# A helical minibinder against a Cytobacillus post-transcriptional regulator

The starting design was a 77-residue minibinder that laid two helices against a post-transcriptional regulator from Cytobacillus.

Target sequence: MNISHTYDHLRIELQPVLQSKLEEFSLLEYGEVAEQDLWNFLVRKKWKNAVENKKISEIVQDIMAIKVGEYFNYATVESLKGAEFVFDDKDELRELLK

Starting binder: SSLSEELEEEIELDEEQIRRIERQLQEAQELLAKVEAGEGDSKKKRKIIRSLSSKINTLSAILNYLKKKKEEAEALQ

The two are predicted to dock like this:
């Protein structure tokens, strides 16, 4: 489920720093983390109480400062909440498996 | 509680989380194999394969993190 967020309009401009953080996870040998999963963490956890006039430099610093444990603890909890496989294309998946 | 007791509790939590995430990963991998074995090569099939691959990558990354966390706790015992 996509939730509208105060900083959604900056997501394109923030791509370089988002990609840099994703590359950091890969260099630390955790593997490939999807940009959408990182964005979900930011808007649902880190920026839960976002203010509209925060400077973009401060928003960039928030992304750069993400600690590995902070992200993966969140990702673990979210994965365990969705014990059932959640997939928007369930009907299409069912047809493909026929 | 002593530091040693805290480390033992953390190791047990990591093991349970690892087992649960491994089950989710195995289920996603089995589903991907079924989709790939099906006939056809549609846009819908490719989109579903990408979504499953992304899910598998996410679960794999979580497992890598949890296993490293468990190894670090064991090294401190």
């Amino acid at each position: 489920m996509n939730i509208s967020h105060t900083y959604d309009h900056l997501r394109i401009e923030l791509q370089p720093v988002l990609q840099s953080k994703l590359e950091e996870f890969s260099l630390l040998e955790y593997g490939e983390v999807a940009e959408q999963d990182l964005w979900n963490f930011l808007v649902r956890k880190k920026w839960k109480n976002a203010v509209e006039n925060k400077k973009i430099s401060e928003i960039v610093q928030d992304i750069m400062a993400i600690k590995v444990g902070e992200y993966f603890n969140y990702a673990t909890v979210e994965s365990l909440k969705g014990a059932e496989f959640v997939f928007d294309d369930k009907d299409e998946l069912r047809e493909l498996l026929k | 509680s002593s530091l040693s007791e805290e480390l033992e509790e953390e190791i047990e939590l990591d093991e349970e989380q690892i087992r649960r995430i491994e089950r989710q990963l195995q289920e996603a991998q089995e589903l991907l194999a079924k989709v790939e074995a099906g006939e056809g090569d549609s846009k819908k099939k490719r989109k579903i394969i990408r979504s499953l691959s992304s899910k598998i990558n996410t679960l794999s990354a979580i497992l890598n993190y949890l296993k490293k966390k468990k190894e670090e706790a064991e090294a401190l015992q």

The binder's second helix made most of the contacts. Its Ala61, Ile62, Tyr65 and Leu66 covered a target helix around Phe72 and Thr76, while its Asn64 and Lys68 held the neighbouring loop at Tyr30 and its Thr58 hydrogen-bonded to the target's Asp37. Nearer the start of that helix, Ile48, Ser51, Leu52 and Lys55 met the target's Phe85, Phe87 and C-terminal helix. From the binder's first helix, Gln17, Arg20 and Ile21 gathered around the target's Leu80.

Every structure described here, and every verdict on whether a mutation strengthened, weakened or maintained binding, came from computation rather than measurement. Each variant was made from, and compared with, the best design up to that point, called the parent.

## The second helix and the target's C-terminal region

Leu66Val gave weaker predicted binding. The binder's leucine had packed against the target's Thr76, which the shorter valine hardly reached. The pose shifted: the binder's Leu13 moved onto Thr76, while its Leu31 and Leu52 left the target's Phe85 and its Ser51 left Phe87. Valine's short reach and its branching close to the backbone, which suits a helix poorly, may both have contributed. Leucine stayed.

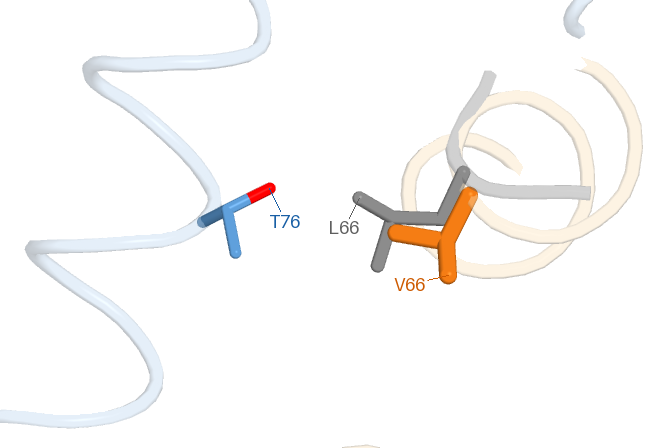
Leu66Val beside the target's Thr76, with the old side chain gray, the new one orange and target residues blue, as in all the close-ups. The close-ups each come from a single predicted structure, whose polar contacts are dashed; the discussion ignores those that don't recur across predictions.

Ile48Lys was predicted to be harmful. The isoleucine had sat among the target's Phe87, Glu92, Leu93 and Leu96. Lysine kept Phe87 and Leu96 but let go of the others, and it formed no salt bridge despite the acids nearby. The binder's Lys45 also came off Leu96. A flexible, charged side chain probably filled this largely hydrophobic patch less well, and the parent was kept.

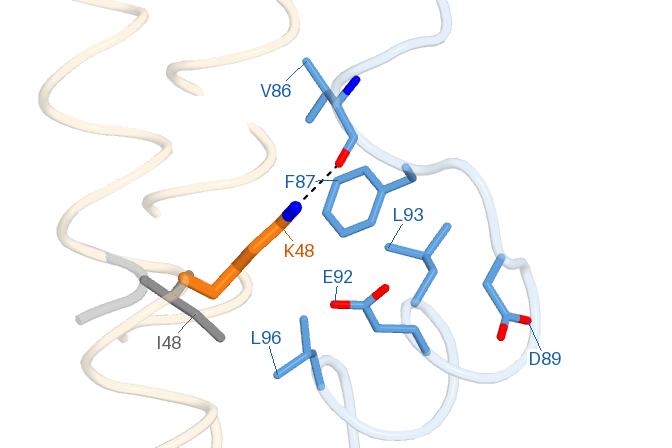
Ile48Lys with the target's Phe87, Asp89, Glu92, Leu93 and Leu96.

Leu59Ile was also expected to reduce affinity, and was dropped. The leucine had only grazed the target's Ser79, and isoleucine made no lasting contact with the target. So small a loss does not explain the result, especially as the binder's Gln24 gained a hydrogen bond to Ser79. Moving the side-chain branch may have disturbed the binder's own packing.

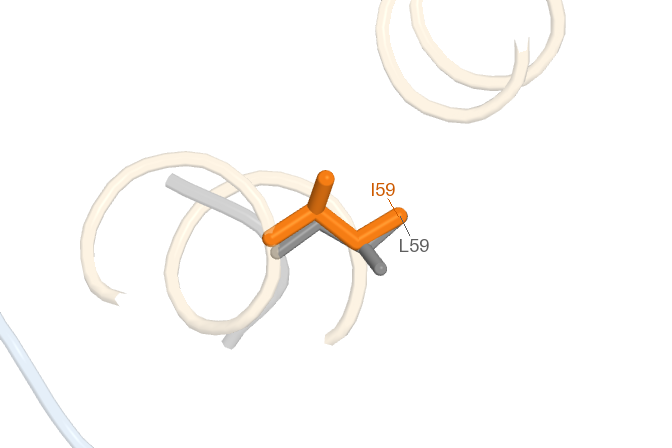
Leu59Ile, with the old binder superposed on the new pose and no target residue near enough to draw.

Lys34Glu, on the first helix, left predicted binding essentially unchanged. Lysine and glutamate alike merely brushed the target's Leu97, so the charge reversal probably happened too far out on the rim to matter. The binder's Leu31 lost its contact with the target's Phe85 at no evident cost. The starting design remained the parent.

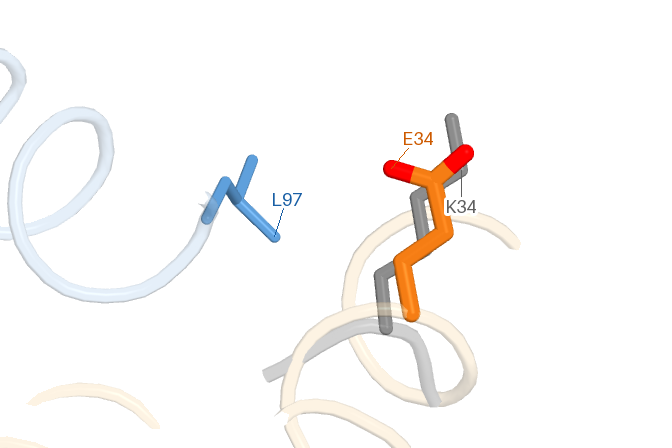
Lys34Glu near the target's Leu97.

## The target's acidic loop and the approach to Leu80

With Ser51Lys, predicted binding was stronger. Serine had touched the target's Phe87, and lysine preserved that packing while adding a salt bridge to the target's Asp89. The chemistry seems well matched to this loop, since lysine's methylene groups can lie against an aromatic ring while its amino group reaches an acid beyond. The binder's Ile48 lost contact with the target's Glu92, but the variant came out ahead and became the parent.

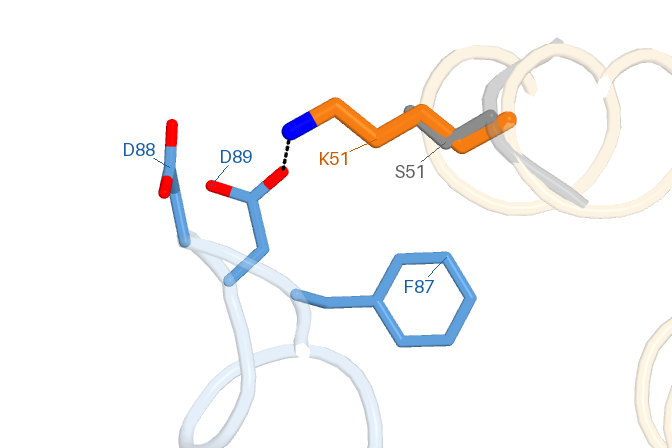
Ser51Lys with the target's Phe87, Asp88 and Asp89.

Glu27Arg + Lys34His was predicted to be harmless, though it brought no gain. The binder's Glu27 had lain close to the like charge of the target's Glu84. Arginine removed that pairing but found no stable partner, and His34 only skimmed the target's Lys98. Meanwhile the binder's Lys51 switched its salt bridge from the target's Asp89 to Glu92, which suggests that either acid could serve. Neither mutation was kept.

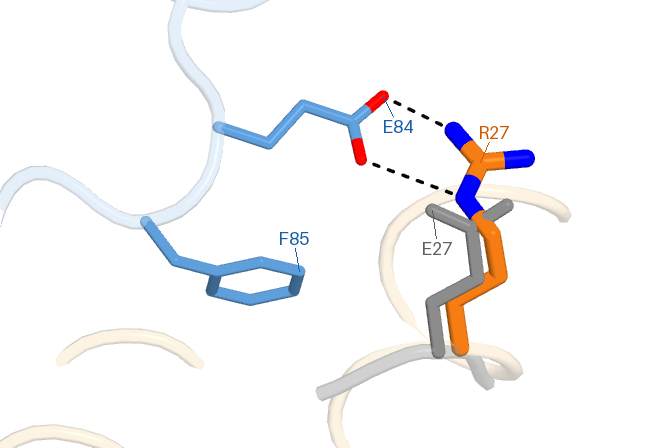
Glu27Arg with the target's Glu84 and Phe85.

Arg20Tyr made predicted binding much weaker. Arginine had both packed against the target's Leu80 and hydrogen-bonded to its backbone, whereas tyrosine only packed. The binder's Gln24 also lost its bond to the backbone of the target's Ser79, its Ala28 left Phe85 and its Ile62 left Phe72. Backbone carbonyls at the end of a helix, as here, are good acceptors for arginine, and that anchor may have helped to position the whole binder. Arg20 stayed.

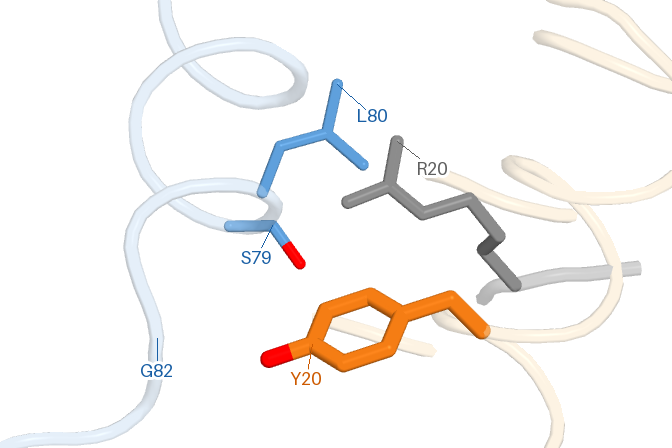
Arg20Tyr with the target's Ser79, Leu80 and Gly82.

## The surface around Val33 and Phe72

Thr58His was expected to enhance affinity. Threonine had offered only a hydrogen bond to the target's Asp37. Histidine kept a bond to Asp37, added one to the target's Tyr71, and packed against Val33 and Asp37. Elsewhere, the binder's Glu27 gained a hydrogen bond to the backbone of the target's Phe85, and its Ala61 settled against Gly31. The larger side chain probably occupied space that threonine had left empty. This variant became the parent.

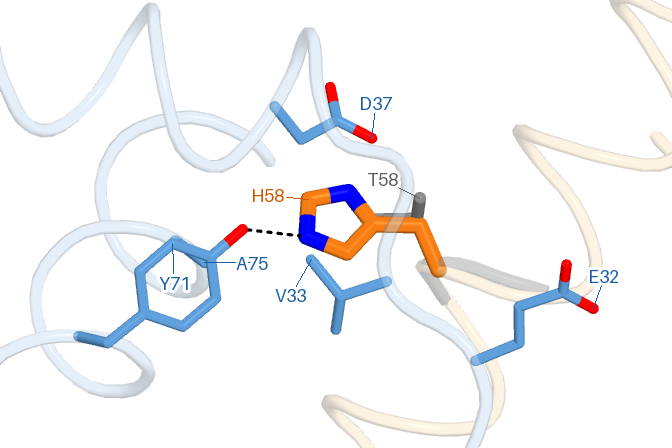
Thr58His among the target's Glu32, Val33, Asp37, Tyr71 and Ala75.

Leu59Asn + Ile62Ala was predicted to be very harmful and was discarded. The modelling could not place this variant reliably, so its contacts cannot be described. In the parent, Ile62 had covered the target's Phe72, Ala75 and Thr76, while Leu59 lay just within reach of Ser79. Trimming Ile62 could have left a cavity, but position 59 had already proved sensitive, and the two effects cannot be separated.

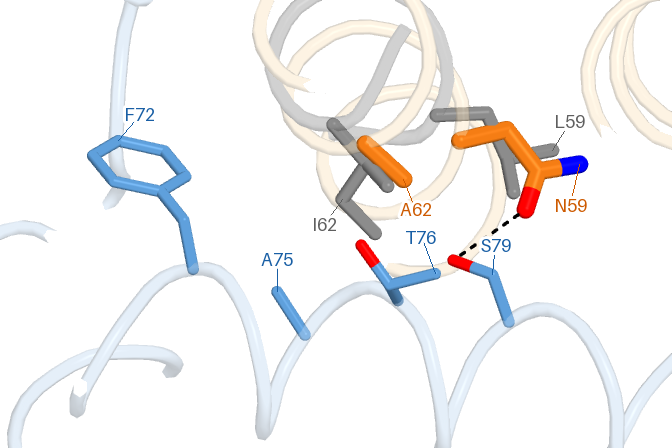
Leu59Asn + Ile62Ala with the target's Phe72, Ala75, Thr76 and Ser79.

Predicted binding was also far weaker with Leu52Lys + Ala61Arg. Again no trustworthy pose emerged. The parent's Leu52 had rested on the target's Phe87, and its Ala61 had fitted against Gly31 and Phe72. Lysine would put a charge on a hydrophobic contact, and arginine would bring both charge and bulk to a close fit. Either or both could have been responsible, and neither was carried forward.

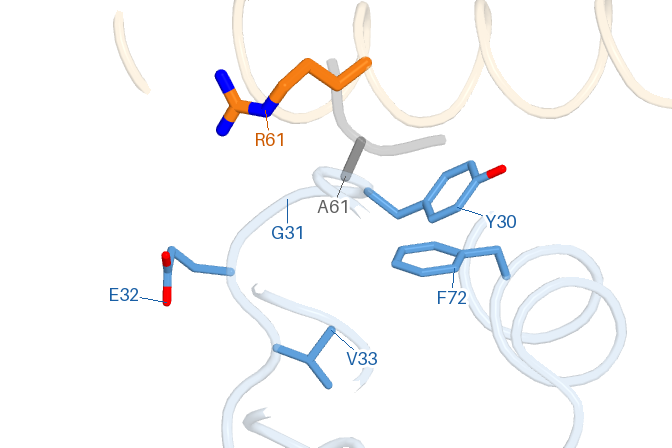
Ala61Arg with the target's Tyr30, Gly31, Glu32, Val33 and Phe72.

Leu66Asn had no appreciable effect on predicted binding. Asparagine replaced leucine's packing on the target's Thr76 with a hydrogen bond to it. The binder's Ile11 and Leu13 gained contacts along the same target helix, while its Lys44 and Lys47 lost salt bridges to the target's Glu95 and Glu92. Taken with the valine result, this suggests that position 66 needed to engage Thr76 but could do so in either way. The parent kept its leucine.

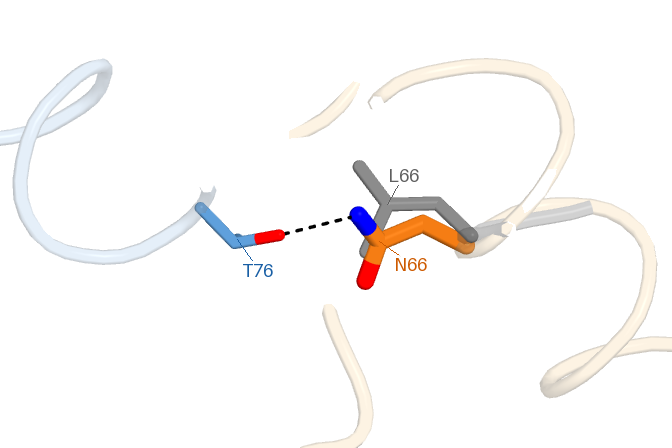
Leu66Asn beside the target's Thr76.

Glu27Gln + His58Leu was predicted to be helpful. Gln27 packed on the target's Phe85 and bonded to its backbone just as glutamate had, but without a negative charge near the target's Glu84. Leu58 gave up histidine's hydrogen bonds to the target's Asp37 and Tyr71 while still packing on Val33 and Asp37. Those bonds were apparently dispensable, and filling the space may be what histidine and leucine both did well. The gain cannot be assigned to either mutation alone, and both passed into the new parent.

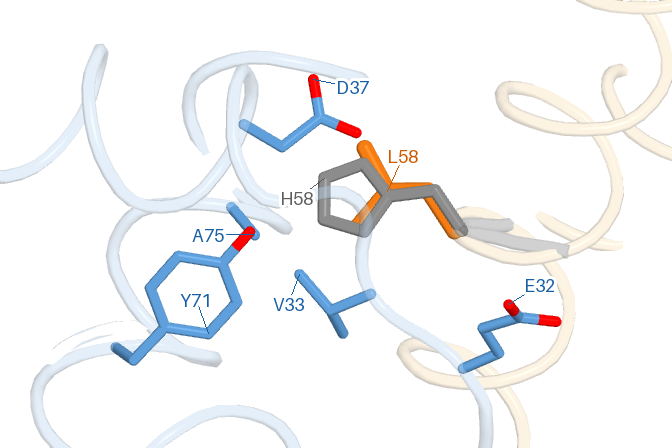
His58Leu among the target's Glu32, Val33, Asp37, Tyr71 and Ala75.

Tyr65Arg was expected to reduce affinity sharply. The tyrosine had nestled among the target's Tyr30, Val68, Gly69, Phe72 and Asn73, with a hydrogen bond to Asn73. Arginine kept that bond but packed only on Phe72. The binder's Asn64 also lost its hold on the target's Tyr30, and its Ile62 left Ala75. The broad aromatic ring, more than the hydrogen bond, appears to have secured this end of the interface, and tyrosine was retained.

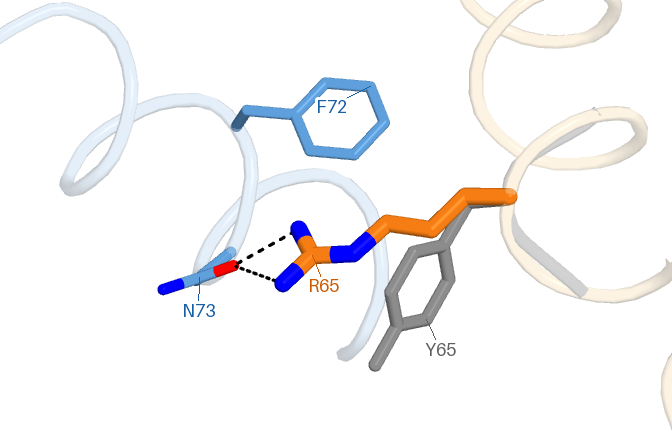
Tyr65Arg with the target's Phe72 and Asn73, the old binder superposed on the new pose.

## Across the face from Thr76 to Glu92

Lys51Trp weakened predicted binding. Lysine's packing on the target's Phe87 and Asp89 disappeared along with its salt bridge, and tryptophan made only glancing contact with Leu93. On the first helix, the binder's Arg20 and Gln27 lost their hydrogen bonds to the target's backbone. A rigid, uncharged ring system was probably a poor match for this acidic loop, so Lys51 stayed.

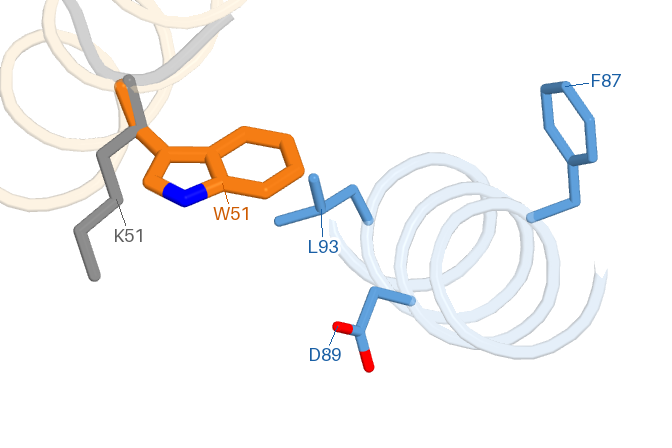
Lys51Trp with the target's Phe87, Asp89 and Leu93.

For Gln17Glu, predicted binding was much weaker. Glutamine had packed against the target's Thr76 and Leu80, and glutamate kept only Leu80. Farther along the helix, the binder's Gln24 and Gln27 both came away from the target's Phe85. The two side chains are almost the same shape, so charge is the likely cause: a carboxylate is costly to shield from water, and the target is already acidic overall. The mutation was dropped.

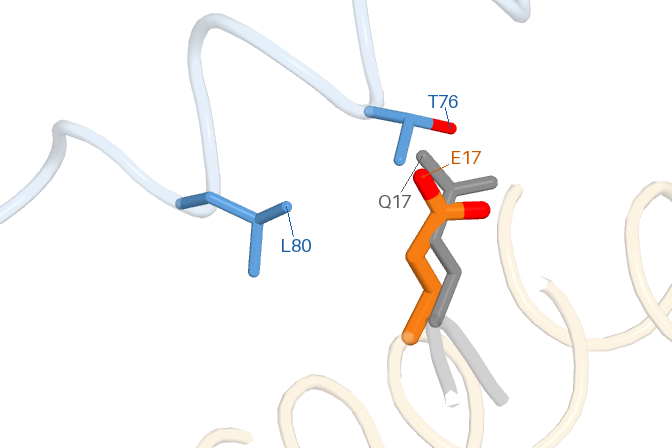
Gln17Glu with the target's Thr76 and Leu80.

Lys47Arg + Leu66Asn was predicted to be harmful. Arg47 formed a salt bridge with the target's Glu92, which lysine had scarcely reached in this parent, and Asn66 again hydrogen-bonded to Thr76. However, the binder's Tyr65 lost packing on the target's Val68 and Asn73, and its Gln27 lost packing on Phe85. Leu66Asn had been neutral alone, but in an earlier parent, so Arg47 cannot be blamed with certainty. The new polar contacts did not add up to a gain, and the parent stood.

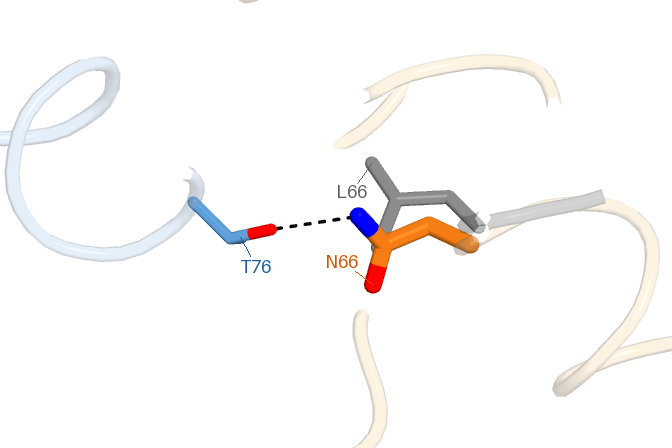
Leu66Asn and the target's Thr76 in the variant that also carried Lys47Arg.

Arg23Lys was predicted to be harmless. Neither side chain made persistent contact with the target, and the exchange preserved the positive charge, so there was presumably little at stake for the interface. The parent kept Arg23.

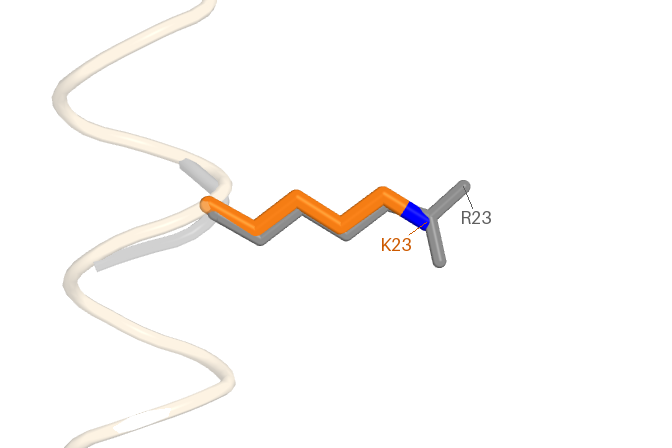
Arg23Lys, with no target residue close enough to be drawn.

Ile62Met was expected to reduce affinity greatly and was not kept. Methionine retained isoleucine's contacts with the target's Phe72, Ala75 and Thr76 and even reached Ser79, so the contacts do not account for the loss. One possibility is that the site needed isoleucine's compact, branched shape, and that a longer, more flexible chain touched the same residues while fitting them less well.

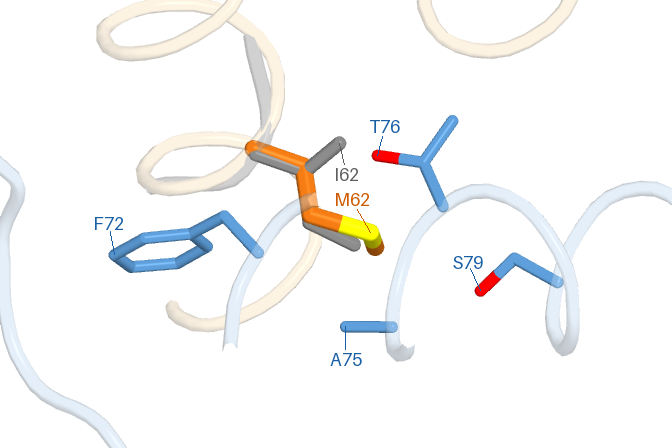
Ile62Met with the target's Phe72, Ala75, Thr76 and Ser79.

Lys51Arg left predicted binding about where it was. Arginine, like lysine, packed on the target's Phe87 and formed a salt bridge with Asp89. Set beside serine and tryptophan, this suggests that the position favored a long, positively charged side chain of either kind. Lysine was retained.

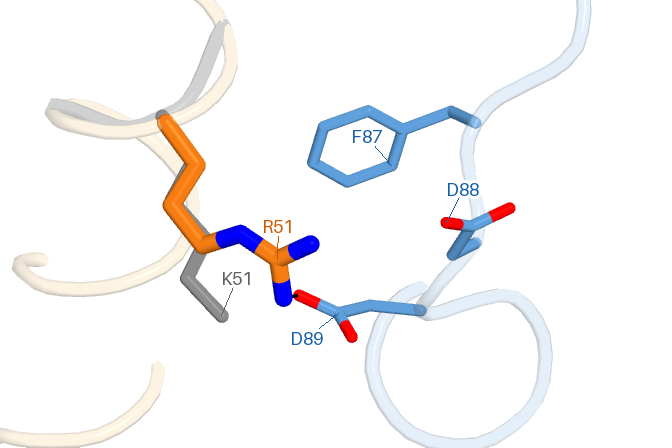
Lys51Arg with the target's Phe87, Asp88 and Asp89.

## The whole interface

The best design was the parent established by Glu27Gln + His58Leu, which differed from the start by Glu27Gln + Ser51Lys + Thr58Leu. Its predicted binding was far stronger than that of the starting design, and its interface was modelled with confidence.

Final binder: SSLSEELEEEIELDEEQIRRIERQLQQAQELLAKVEAGEGDSKKKRKIIRKLSSKINLLSAILNYLKKKKEEAEALQ

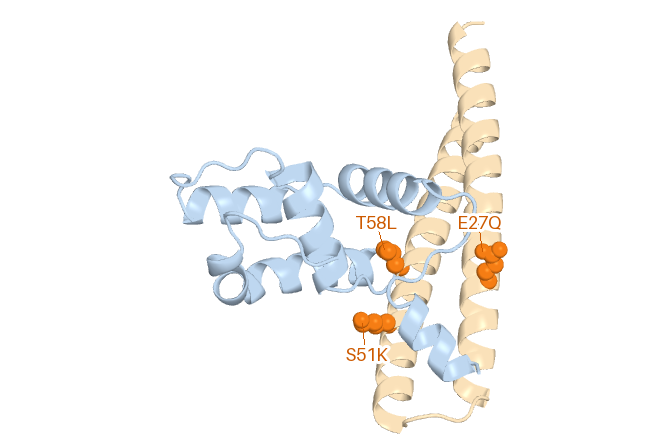
The final complex, with the target pale blue, the binder pale orange and the side chains that differ from the start shown as orange spheres.

On the surface around the target's Phe72, the predictions favor closely fitted side chains: an aromatic ring at binder position 65 and isoleucine at 62, with Ala61 and Leu59 best left alone, although alanine was only replaced as part of a pair. Position 58 appears to want enough bulk to pack on the target's Val33 and Asp37, with hydrogen bonding optional. Position 66 should reach the target's Thr76, as leucine does.

Around the target's Leu80, the predictions favor a neutral glutamine at binder position 17 and an arginine at 20 that can bond to the backbone. Toward the target's Phe85 and Phe87, they favor hydrophobic packing from position 48, and probably 52, with lysine or arginine at 51 to meet the acids beyond. Glutamine at 27 suits the backbone of the target's Phe85, though its own contribution was never isolated. Binder positions 23 and 34 tolerated the changes tried.

The models argue against putting charge on the packed positions 17, 48 and 65, against aromatic replacements at 20 and 51, and against assuming that one hydrophobic side chain can stand in for another at 59, 62 or 66.